Side-chain replacements in a minibinder against an EfeO-type cupredoxin-like domain

The target is an EfeO-type cupredoxin-like domain-containing protein from Pseudomonadota, possibly represented here by a single domain. The binder is a helical miniprotein of 89 residues.

Target sequence: MTCVLLSPLAQAGKPVVEINIKQHLFEPSEITIPANTKIKLRIHNLDATPEEFESWELNREKVIMGNSTGTLFIGPLPPGIYPFFGEFNPKTAQGKVIVE

Starting binder sequence: QSVSKEAVIAIAMILLADPEMPPRYRRRVEAFKARVEELEEVSEGILEEFARLMEEMLSSGAITSPELKDQVTHFIDRIERALREARAQ

The two are predicted to dock like this:
């Protein structure tokens, strides 16, 4: 009953998605977000070497230094699949945003 | 895709993290990184200089890690693409 008061409305104003970079991998590598919603993407680079979040489909790129956190916004987007990768480790650092 | 100052500094740091880097190349990369840090943005000339340095490092065998070779080769390609696009006008 009272737990409903911690309701989705309070969280609807803060749509943040967290991603880690570790051992040149995005964790999680697949992210699902609602359509037509602006999302803050917070990326924690846990590796000592820099990485660059890169996506043609999202039209976003951001260098994130080792042991640092980068923030970027995505959306609002229509439903679809939006791949991203790590520019400095593109064979391993791969992922996608699924918009539903 | 353009090549930012931050991207240049990032690949330079990746190169400097290689413990097997010959001292002569380590010093050249360190000096280059320091110069770029003083700039507001990187020019085409700076990008050409970096690509040539990295090509020299590859051809001389200074880079032994397959992973680092791939990273360097990829970034050289990115620089060359950016230079071609800038000149295609």
């Amino acid at each position: 009953m009272t737990c409903v008061l911690l309701s989705p409305l309070a969280q609807a104003g803060k749509p943040v998605v967290e991603i880690n970079i570790k051992q040149h991998l995005f964790e999680p590598s697949e992210i699902t977000i609602p359509a037509n919603t602006k999302i803050k993407l917070r990326i924690h680079n846990l590796d000592a070497t820099p990485e660059e979040f890169e996506s043609w489909e999202l039209n976003r790129e951001k260098v994130i230094m080792g042991n640092s956190t980068g923030t970027l916004f995505i959306g609002p987007l229509p439903p679809g699949i939006y791949p991203f990768f790590g520019e400095f480790n593109p064979k391993t650092a791969q992922g996608k945003v699924i918009v539903e | 895709q353009s090549v930012s100052k931050e991207a240049v500094i990032a690949i330079a740091m990746i190169l400097l993290a290689d413990p097997e880097m010959p001292p002569r190349y380590r010093r050249r990369v360190e000096a280059f990184k320091a110069r770029v840090e003083e700039l507001e943005e990187v020019s085409e000339g700076i990008l050409e200089e970096f690509a040539r340095l990295m090509e020299e490092m590859l051809s001389s065998g200074a880079i032994t890690s397959p992973e680092l070779k791939d990273q360097v080769t990829h970034f050289i390609d990115r620089i060359e693409r950016a230079l071609r696009e800038a000149r295609a006008q």

The target's site combines strand residues (Glu52, Glu54, Glu61 and Val63) with loop residues (His24, Thr49, Pro50, Met65, Glu87, Phe88, Asn89 and Lys91), placing a hydrophobic patch alongside a group of carboxylates. The starting binder meets the patch mainly with helix 1 and the charged residues with helix 4. All structures and binding effects described here are inferred by computation, not observed.

Each trial makes a pair of replacements in the incumbent, the best design so far, and is judged against it. Replaced residues always belong to the binder, and their partners to the target.

(1) E6Q and A10V alter helix 1, where Glu6 lies against the target's Val63 and Ala10 against Pro50 and Phe88. The variant is less likely to bind, by the model, and the starting design remains the incumbent. No reliable binding geometry emerges. Valine's branched side chain may crowd a space that suits alanine, although the loss of charge at position 6 could also contribute.

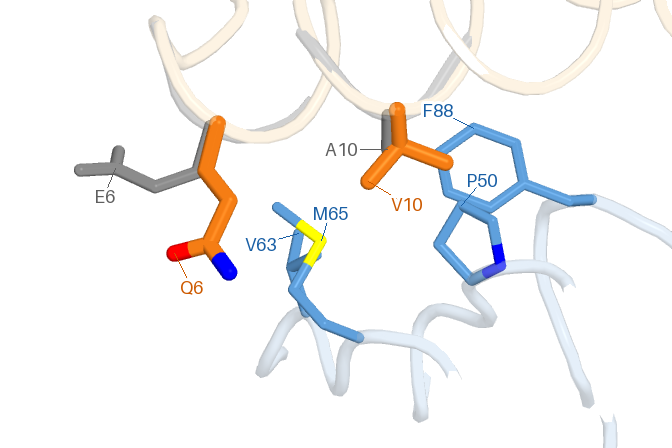
A10V and E6Q overlaid on the earlier design's pose near Pro50, Val63, Met65 and Phe88, with old side chains gray, new ones orange and target residues blue. Only one of the repeated predictions is pictured each time, with dashes for its possible hydrogen bonds; only those that persist from model to model count as bonds in the text.

(2) E6F and E67F introduce aromatic rings in place of Glu6, which touches Val63, and Glu67 of helix 4, which only grazes Asn89. The calculation disfavors the pair. The binder cannot be placed with confidence, so contacts offer no explanation; a rigid ring might fit poorly at either position.

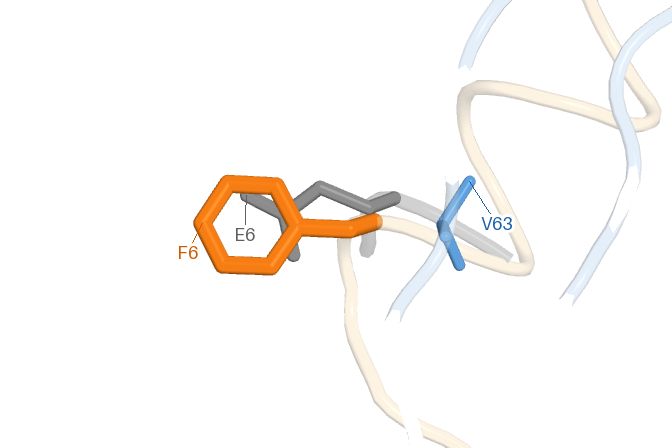
E6F beside the target's Val63.

(3) A7V and A10Y enlarge two alanines of helix 1. Ala7 brushes Glu52, Val63 and Phe88, while Ala10 rests against Pro50 and Phe88. This design is expected to be a weaker binder, and its position on the target is uncertain. Where a methyl group already reaches the target, a tyrosine plausibly holds the helix away, though Val7 may share responsibility.

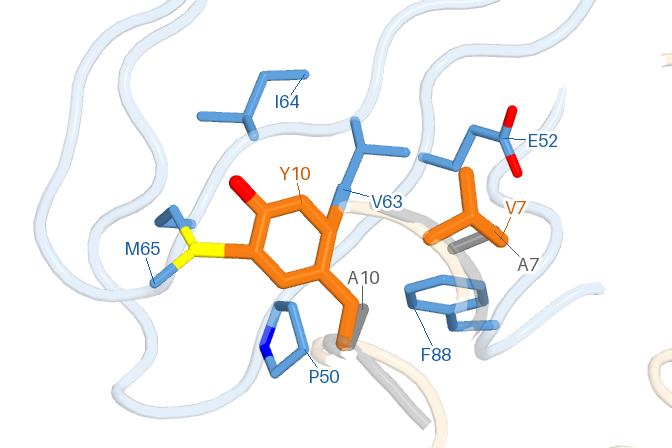
A10Y and A7V with the target's Pro50, Glu52, Val63, Met65 and Phe88.

(4) E6M and I11M place methionines in helix 1, replacing Glu6, against Val63, and Ile11, which has no persistent partner. The variant is predicted to bind much more tightly and becomes the incumbent. Met6 covers both Val63 and Met65, and Met11 reaches Phe88, while the binder's Arg78 loses its salt bridge to Glu87. Long, flexible, nonpolar side chains probably adapt well to the hydrophobic patch, but the gain cannot be divided between them.

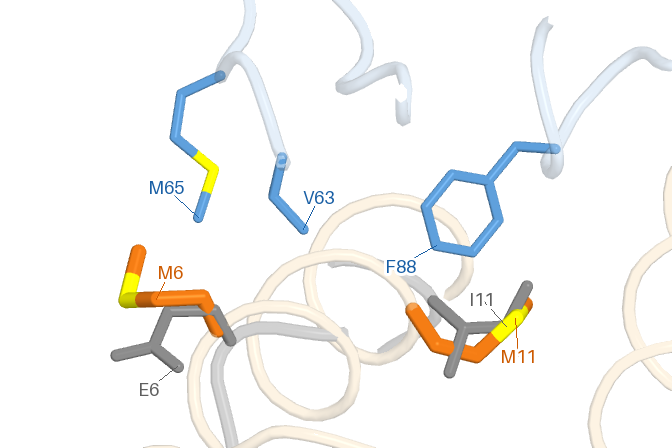
E6M and I11M with the target's Val63, Met65 and Phe88.

(5) A10T and I14V modify successive turns of helix 1. In the incumbent, Ala10 touches Pro50, Met65 and Phe88, and Ile14 touches Pro50 and Phe88. By the model, binding becomes far less likely, and no dependable complex is obtained. Threonine brings a branch and a hydroxyl into nonpolar surroundings, while valine shortens the reach of position 14; either could spoil the fit.

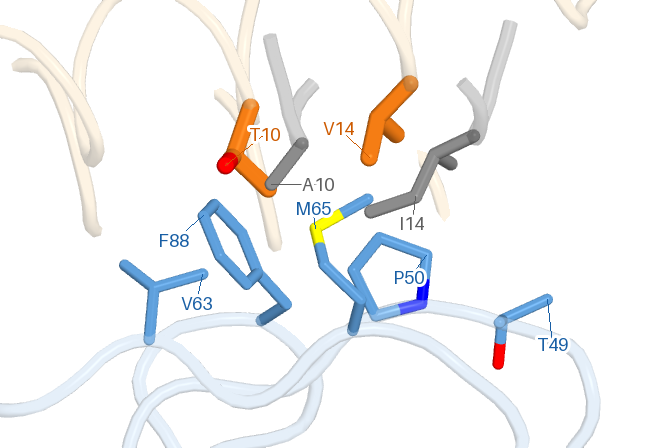
A10T and I14V among the target's Thr49, Pro50, Val63, Met65 and Phe88.

(6) M54L changes a helix 3 residue with no lasting target contact, and F75Y adds a hydroxyl to the helix 4 ring that lies against Phe88. The pair is strongly disfavored by the calculation. Tyr75 still meets Phe88, and Leu54 still has no partner. The binder's Arg78 gains contacts with Glu54 and Glu87, but its Ile9 leaves Met65. The hydroxyl may be costly to bury, although an effect of Leu54 on the binder's fold is not excluded.

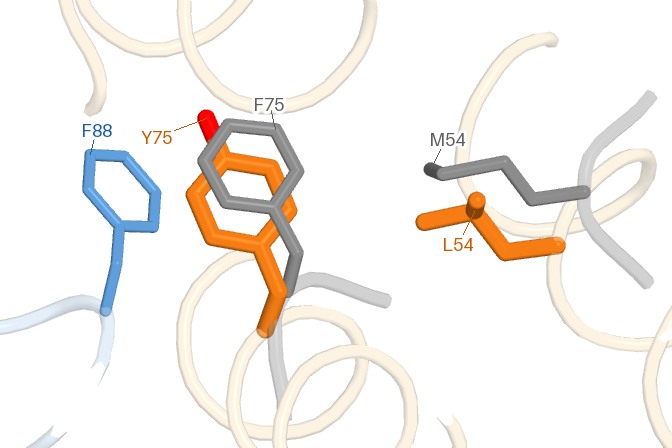
F75Y and M54L, with the target's Phe88.

(7) I14V is now combined with F75Y, altering two residues that both touch Phe88, with Ile14 also touching Pro50. Much weaker binding is predicted. Val14 keeps Pro50 but no longer reaches Phe88, whereas Tyr75 holds that contact. Ile9 again parts from Met65, and Arg78 forms salt bridges to Glu54 and Glu87. These added ion pairs apparently cannot make up for poorer hydrophobic packing.

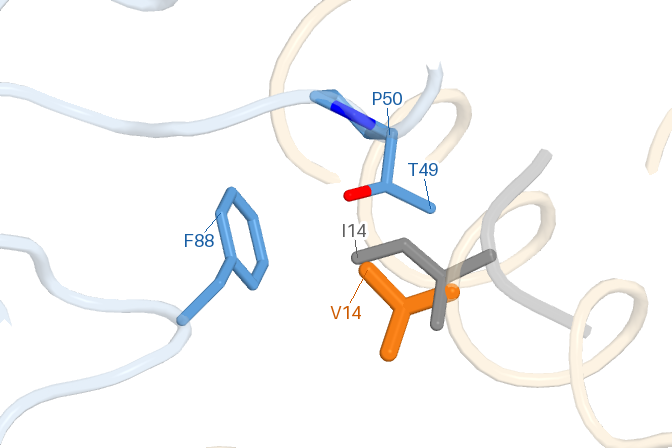
I14V near the target's Thr49, Pro50 and Phe88.

(8) K33I in helix 2 and E67H in helix 4 replace charged residues, neither of which consistently touches the target in the incumbent. The calculation favors this variant, which takes over as the incumbent. His67 forms a hydrogen bond to Asn89, while Ile33 stays out of the interface. That bond is the likeliest explanation, since histidine offers polar atoms that the phenylalanine of trial 2 lacks, but Ile33 may help indirectly.

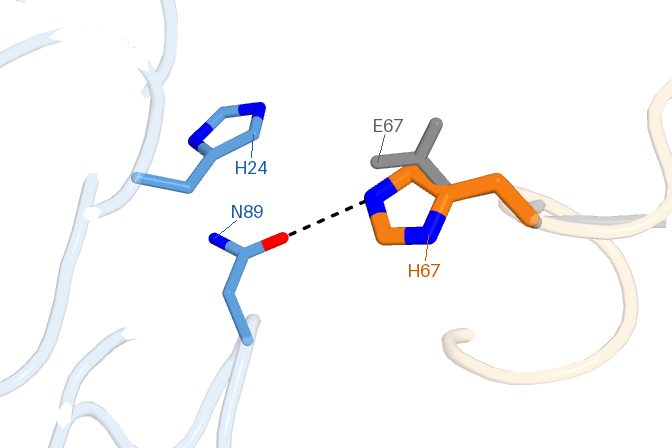
E67H with the target's His24 and Asn89.

(9) A7K lengthens the alanine that lightly touches Glu52, Val63 and Phe88, and D70Q neutralizes the helix 4 aspartate paired with Lys91. The result is expected to be a weaker binder. Lys7 lies along Glu52 and Phe88 and forms salt bridges to Glu52, Glu54 and Glu61, while Arg78 exchanges Glu52 for Glu54. Gln70 touches Lys91 without the charge pairing. The lysine may merely compete with Arg78, leaving the loss at position 70 uncompensated.

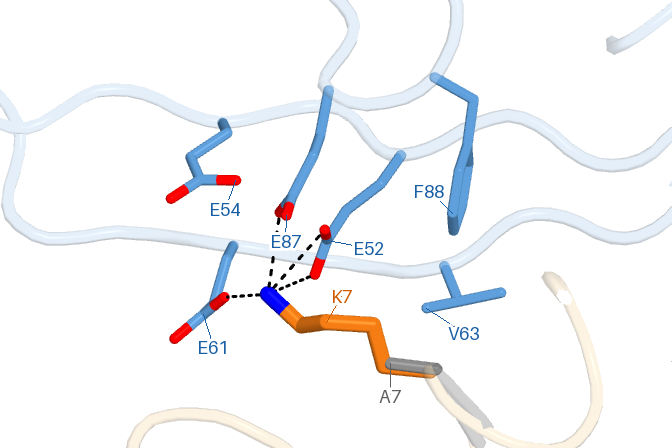
A7K with the target's Glu52, Glu54, Glu61, Glu87 and Phe88.

(10) H74P and R78L act on helix 4, where His74 hydrogen-bonds to Glu87 and Arg78, in the present incumbent, forms salt bridges to Glu52, Glu61 and Glu87. The variant is far less likely to bind, by the model, which finds no convincing placement for it. Neither new side chain can pair with a carboxylate, and proline, lacking a backbone amide hydrogen, may also distort the helix.

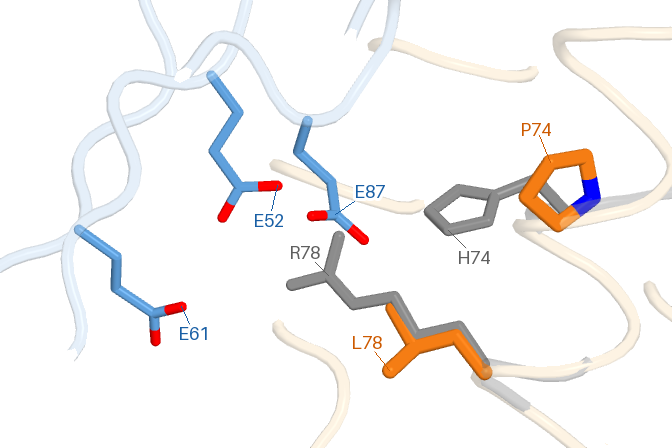
R78L and H74P superimposed on the earlier design's pose, with the target's Glu52, Glu61 and Glu87.

(11) A7G removes the methyl group that skims Glu52, Val63 and Phe88, and R78E reverses the charge facing Glu52, Glu61 and Glu87. The calculation heavily disfavors the combination and yields no trustworthy complex. A glutamate among these acidic residues would probably be repelled, and glycine may further loosen helix 1.

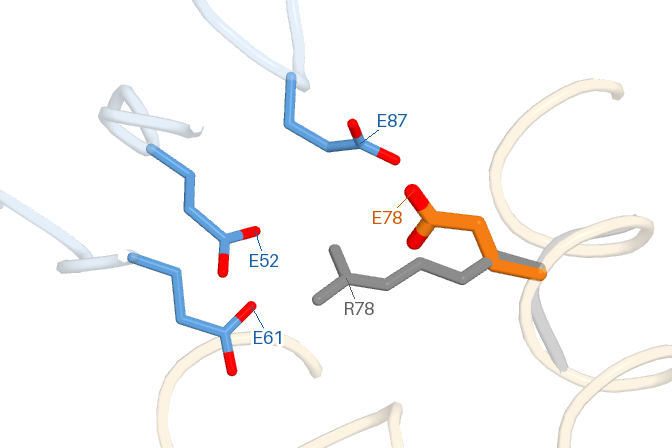
R78E superimposed on the earlier design's pose, facing the target's Glu52, Glu61 and Glu87.

(12) A10S and F75Y each add a hydroxyl, to Ala10 against Pro50 and Phe88 and to Phe75 against Phe88. The design is predicted to bind much more weakly. Both positions keep their partners, Tyr75 also touches Glu87, and the binder's His74 reaches Pro90. However, its Met13 loses Pro50 and Arg78 loses Glu52. Tyr75 has now accompanied a large predicted loss with three different companions, suggesting that added polarity beside Phe88 is costly.

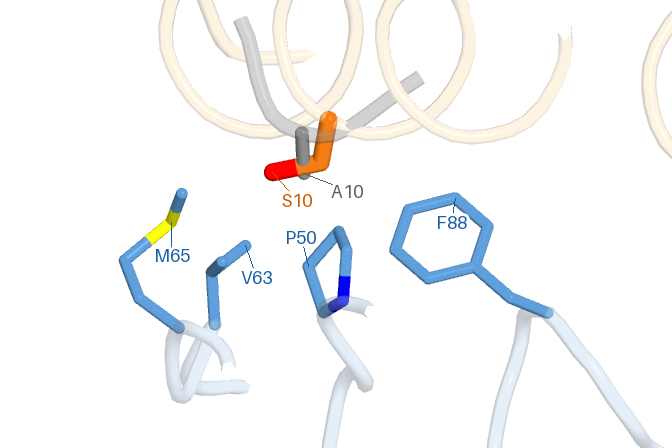
A10S with the target's Pro50, Val63, Met65 and Phe88.

(13) M6P and A7N replace neighbors in helix 1: Met6, spanning Val63 and Met65, and Ala7, at the fringe of Glu52, Val63 and Phe88. Binding is less likely, by the model. Pro6 retains only Val63, and Asn7 gains a hydrogen bond to Glu52. The new polar contact seems insufficient to offset the uncovering of Met65 or any strain from the proline.

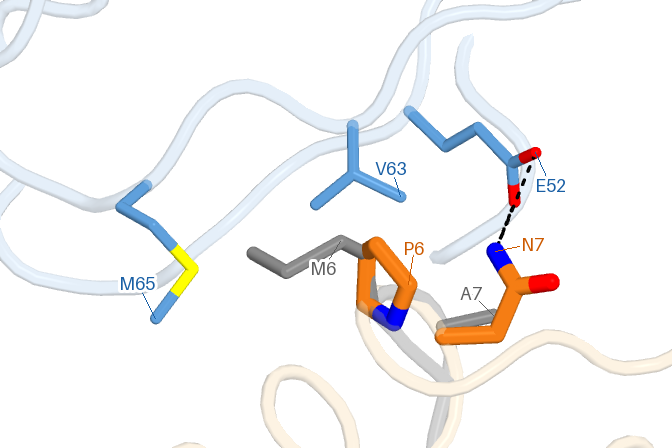
A7N and M6P beside the target's Glu52, Val63 and Met65.

(14) M11L changes the methionine against Phe88, and H74K the histidine bonded to Glu87. A much weaker binder is expected. Leu11 still touches Phe88, but Lys74 makes only glancing contact with Pro90, and the binder's Gln71 loses a hydrogen bond to Asn89. Positive charge alone appears not to substitute for histidine's geometry, although leucine's different shape may also matter.

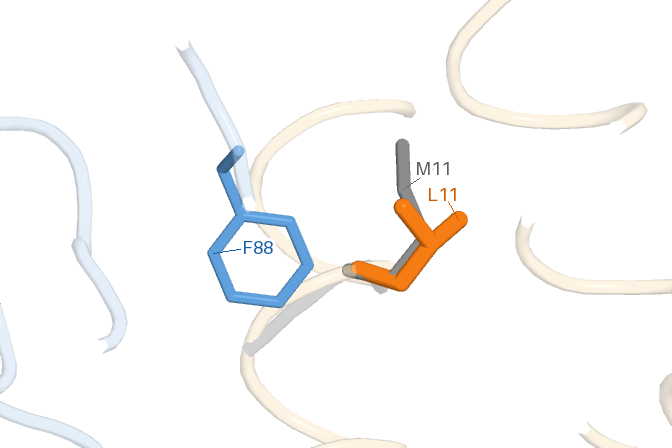
M11L beside the target's Phe88.

(15) M11V shortens the side chain that reaches Phe88 from helix 1. Q71Y replaces the helix 4 glutamine that hydrogen-bonds to the Phe88 backbone and to Asn89. This pair is sharply disfavored by the calculation, and the arrangement of the complex is unresolved. Valine is probably too short, given that Ile11 made no steady contact, and tyrosine is unlikely to reproduce the amide's bonding.

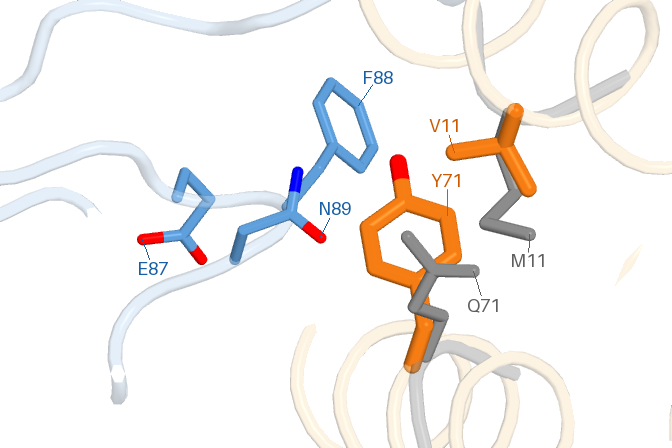
Q71Y and M11V overlaid on the earlier design's pose, with the target's Glu87, Phe88 and Asn89.

(16) M13V and I14A trim helix 1 where both residues cover Pro50 and Ile14 also meets Phe88. Predicted binding is far weaker. Val13 touches Met65 instead of Pro50, and Ala14 retains Pro50 alone. As in trial 7, a shorter residue at position 14 loses Phe88, which suggests that the length of isoleucine matters.

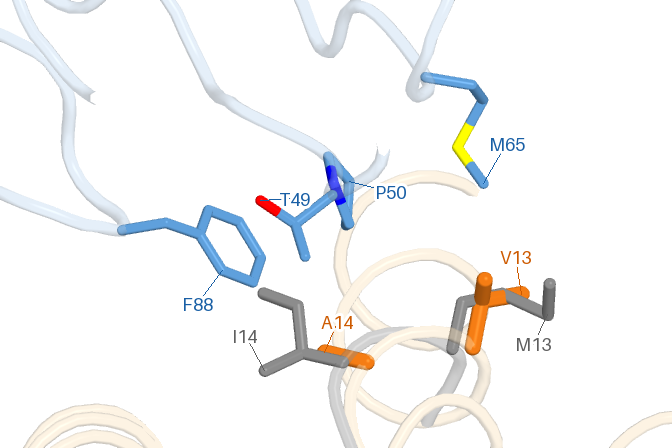
I14A and M13V among the target's Thr49, Pro50, Met65 and Phe88.

(17) M6E restores the original glutamate in place of the methionine on Val63 and Met65, while M11F offers Phe88 an aromatic partner instead of methionine. The variant is expected to be a weaker binder than the incumbent. Phe11 maintains contact with Phe88, but Glu6, like Pro6, touches only Val63. The loss of Met65 is a plausible cause, leaving the merit of Phe11 unsettled.

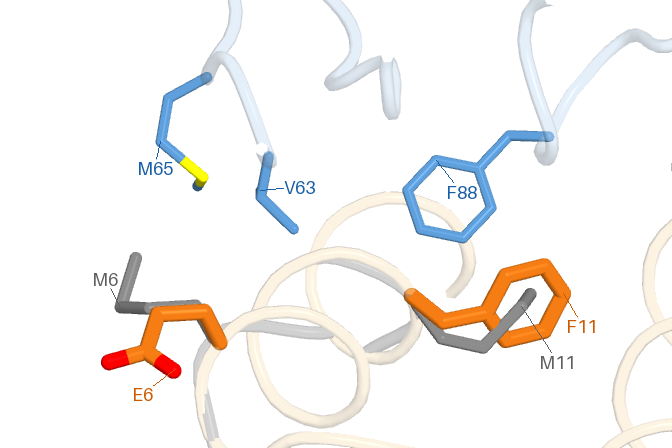
M6E and M11F with the target's Val63, Met65 and Phe88.

The best design overall is that of trial 8, carrying E6M, I11M, K33I and E67H. Its interface is modelled with confidence, and it is predicted to bind much more tightly than the starting design.

Final binder sequence: QSVSKMAVIAMAMILLADPEMPPRYRRRVEAFIARVEELEEVSEGILEEFARLMEEMLSSGAITSPHLKDQVTHFIDRIERALREARAQ

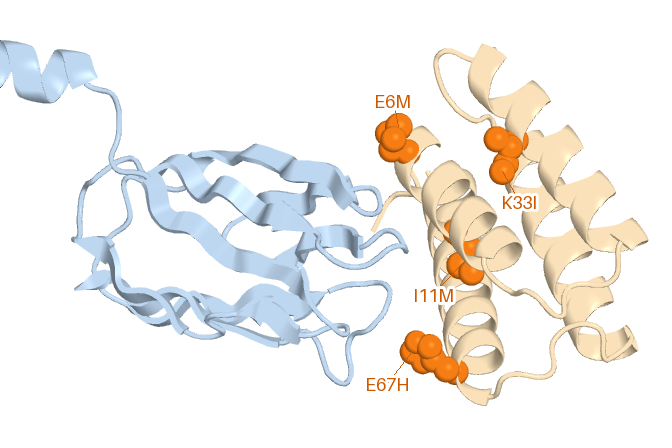
The whole final complex, with the target pale blue, the binder pale orange and side chains that differ from the start shown as orange spheres.

Because every replacement comes paired with another, preferences at single positions remain inferences. On the hydrophobic patch, the predictions favor close nonpolar coverage of the target's Phe88, Pro50, Val63 and Met65. Binder positions 6 and 11 suit long, flexible methionines, and position 10 a small alanine. Ile9 covers Met65, Met13 and Ile14 supply the reach needed around Pro50, and Phe75 meets Phe88 with a plain aromatic ring.

Along helix 4, the predictions favor specifically placed polar groups: His67 for the target's Asn89, Asp70 for Lys91, Gln71 for Asn89 and the Phe88 backbone, His74 for Glu87, and Arg78 for Glu52, Glu61 and Glu87. They weigh against bulk or polarity at position 10, a hydroxyl at 75, shorter side chains at 11, 13 and 14, prolines in the contacting helices, and loss of the positive charge at 78. Nor do they reward extra polar contacts from position 7 when existing packing or charge pairing is given up alongside.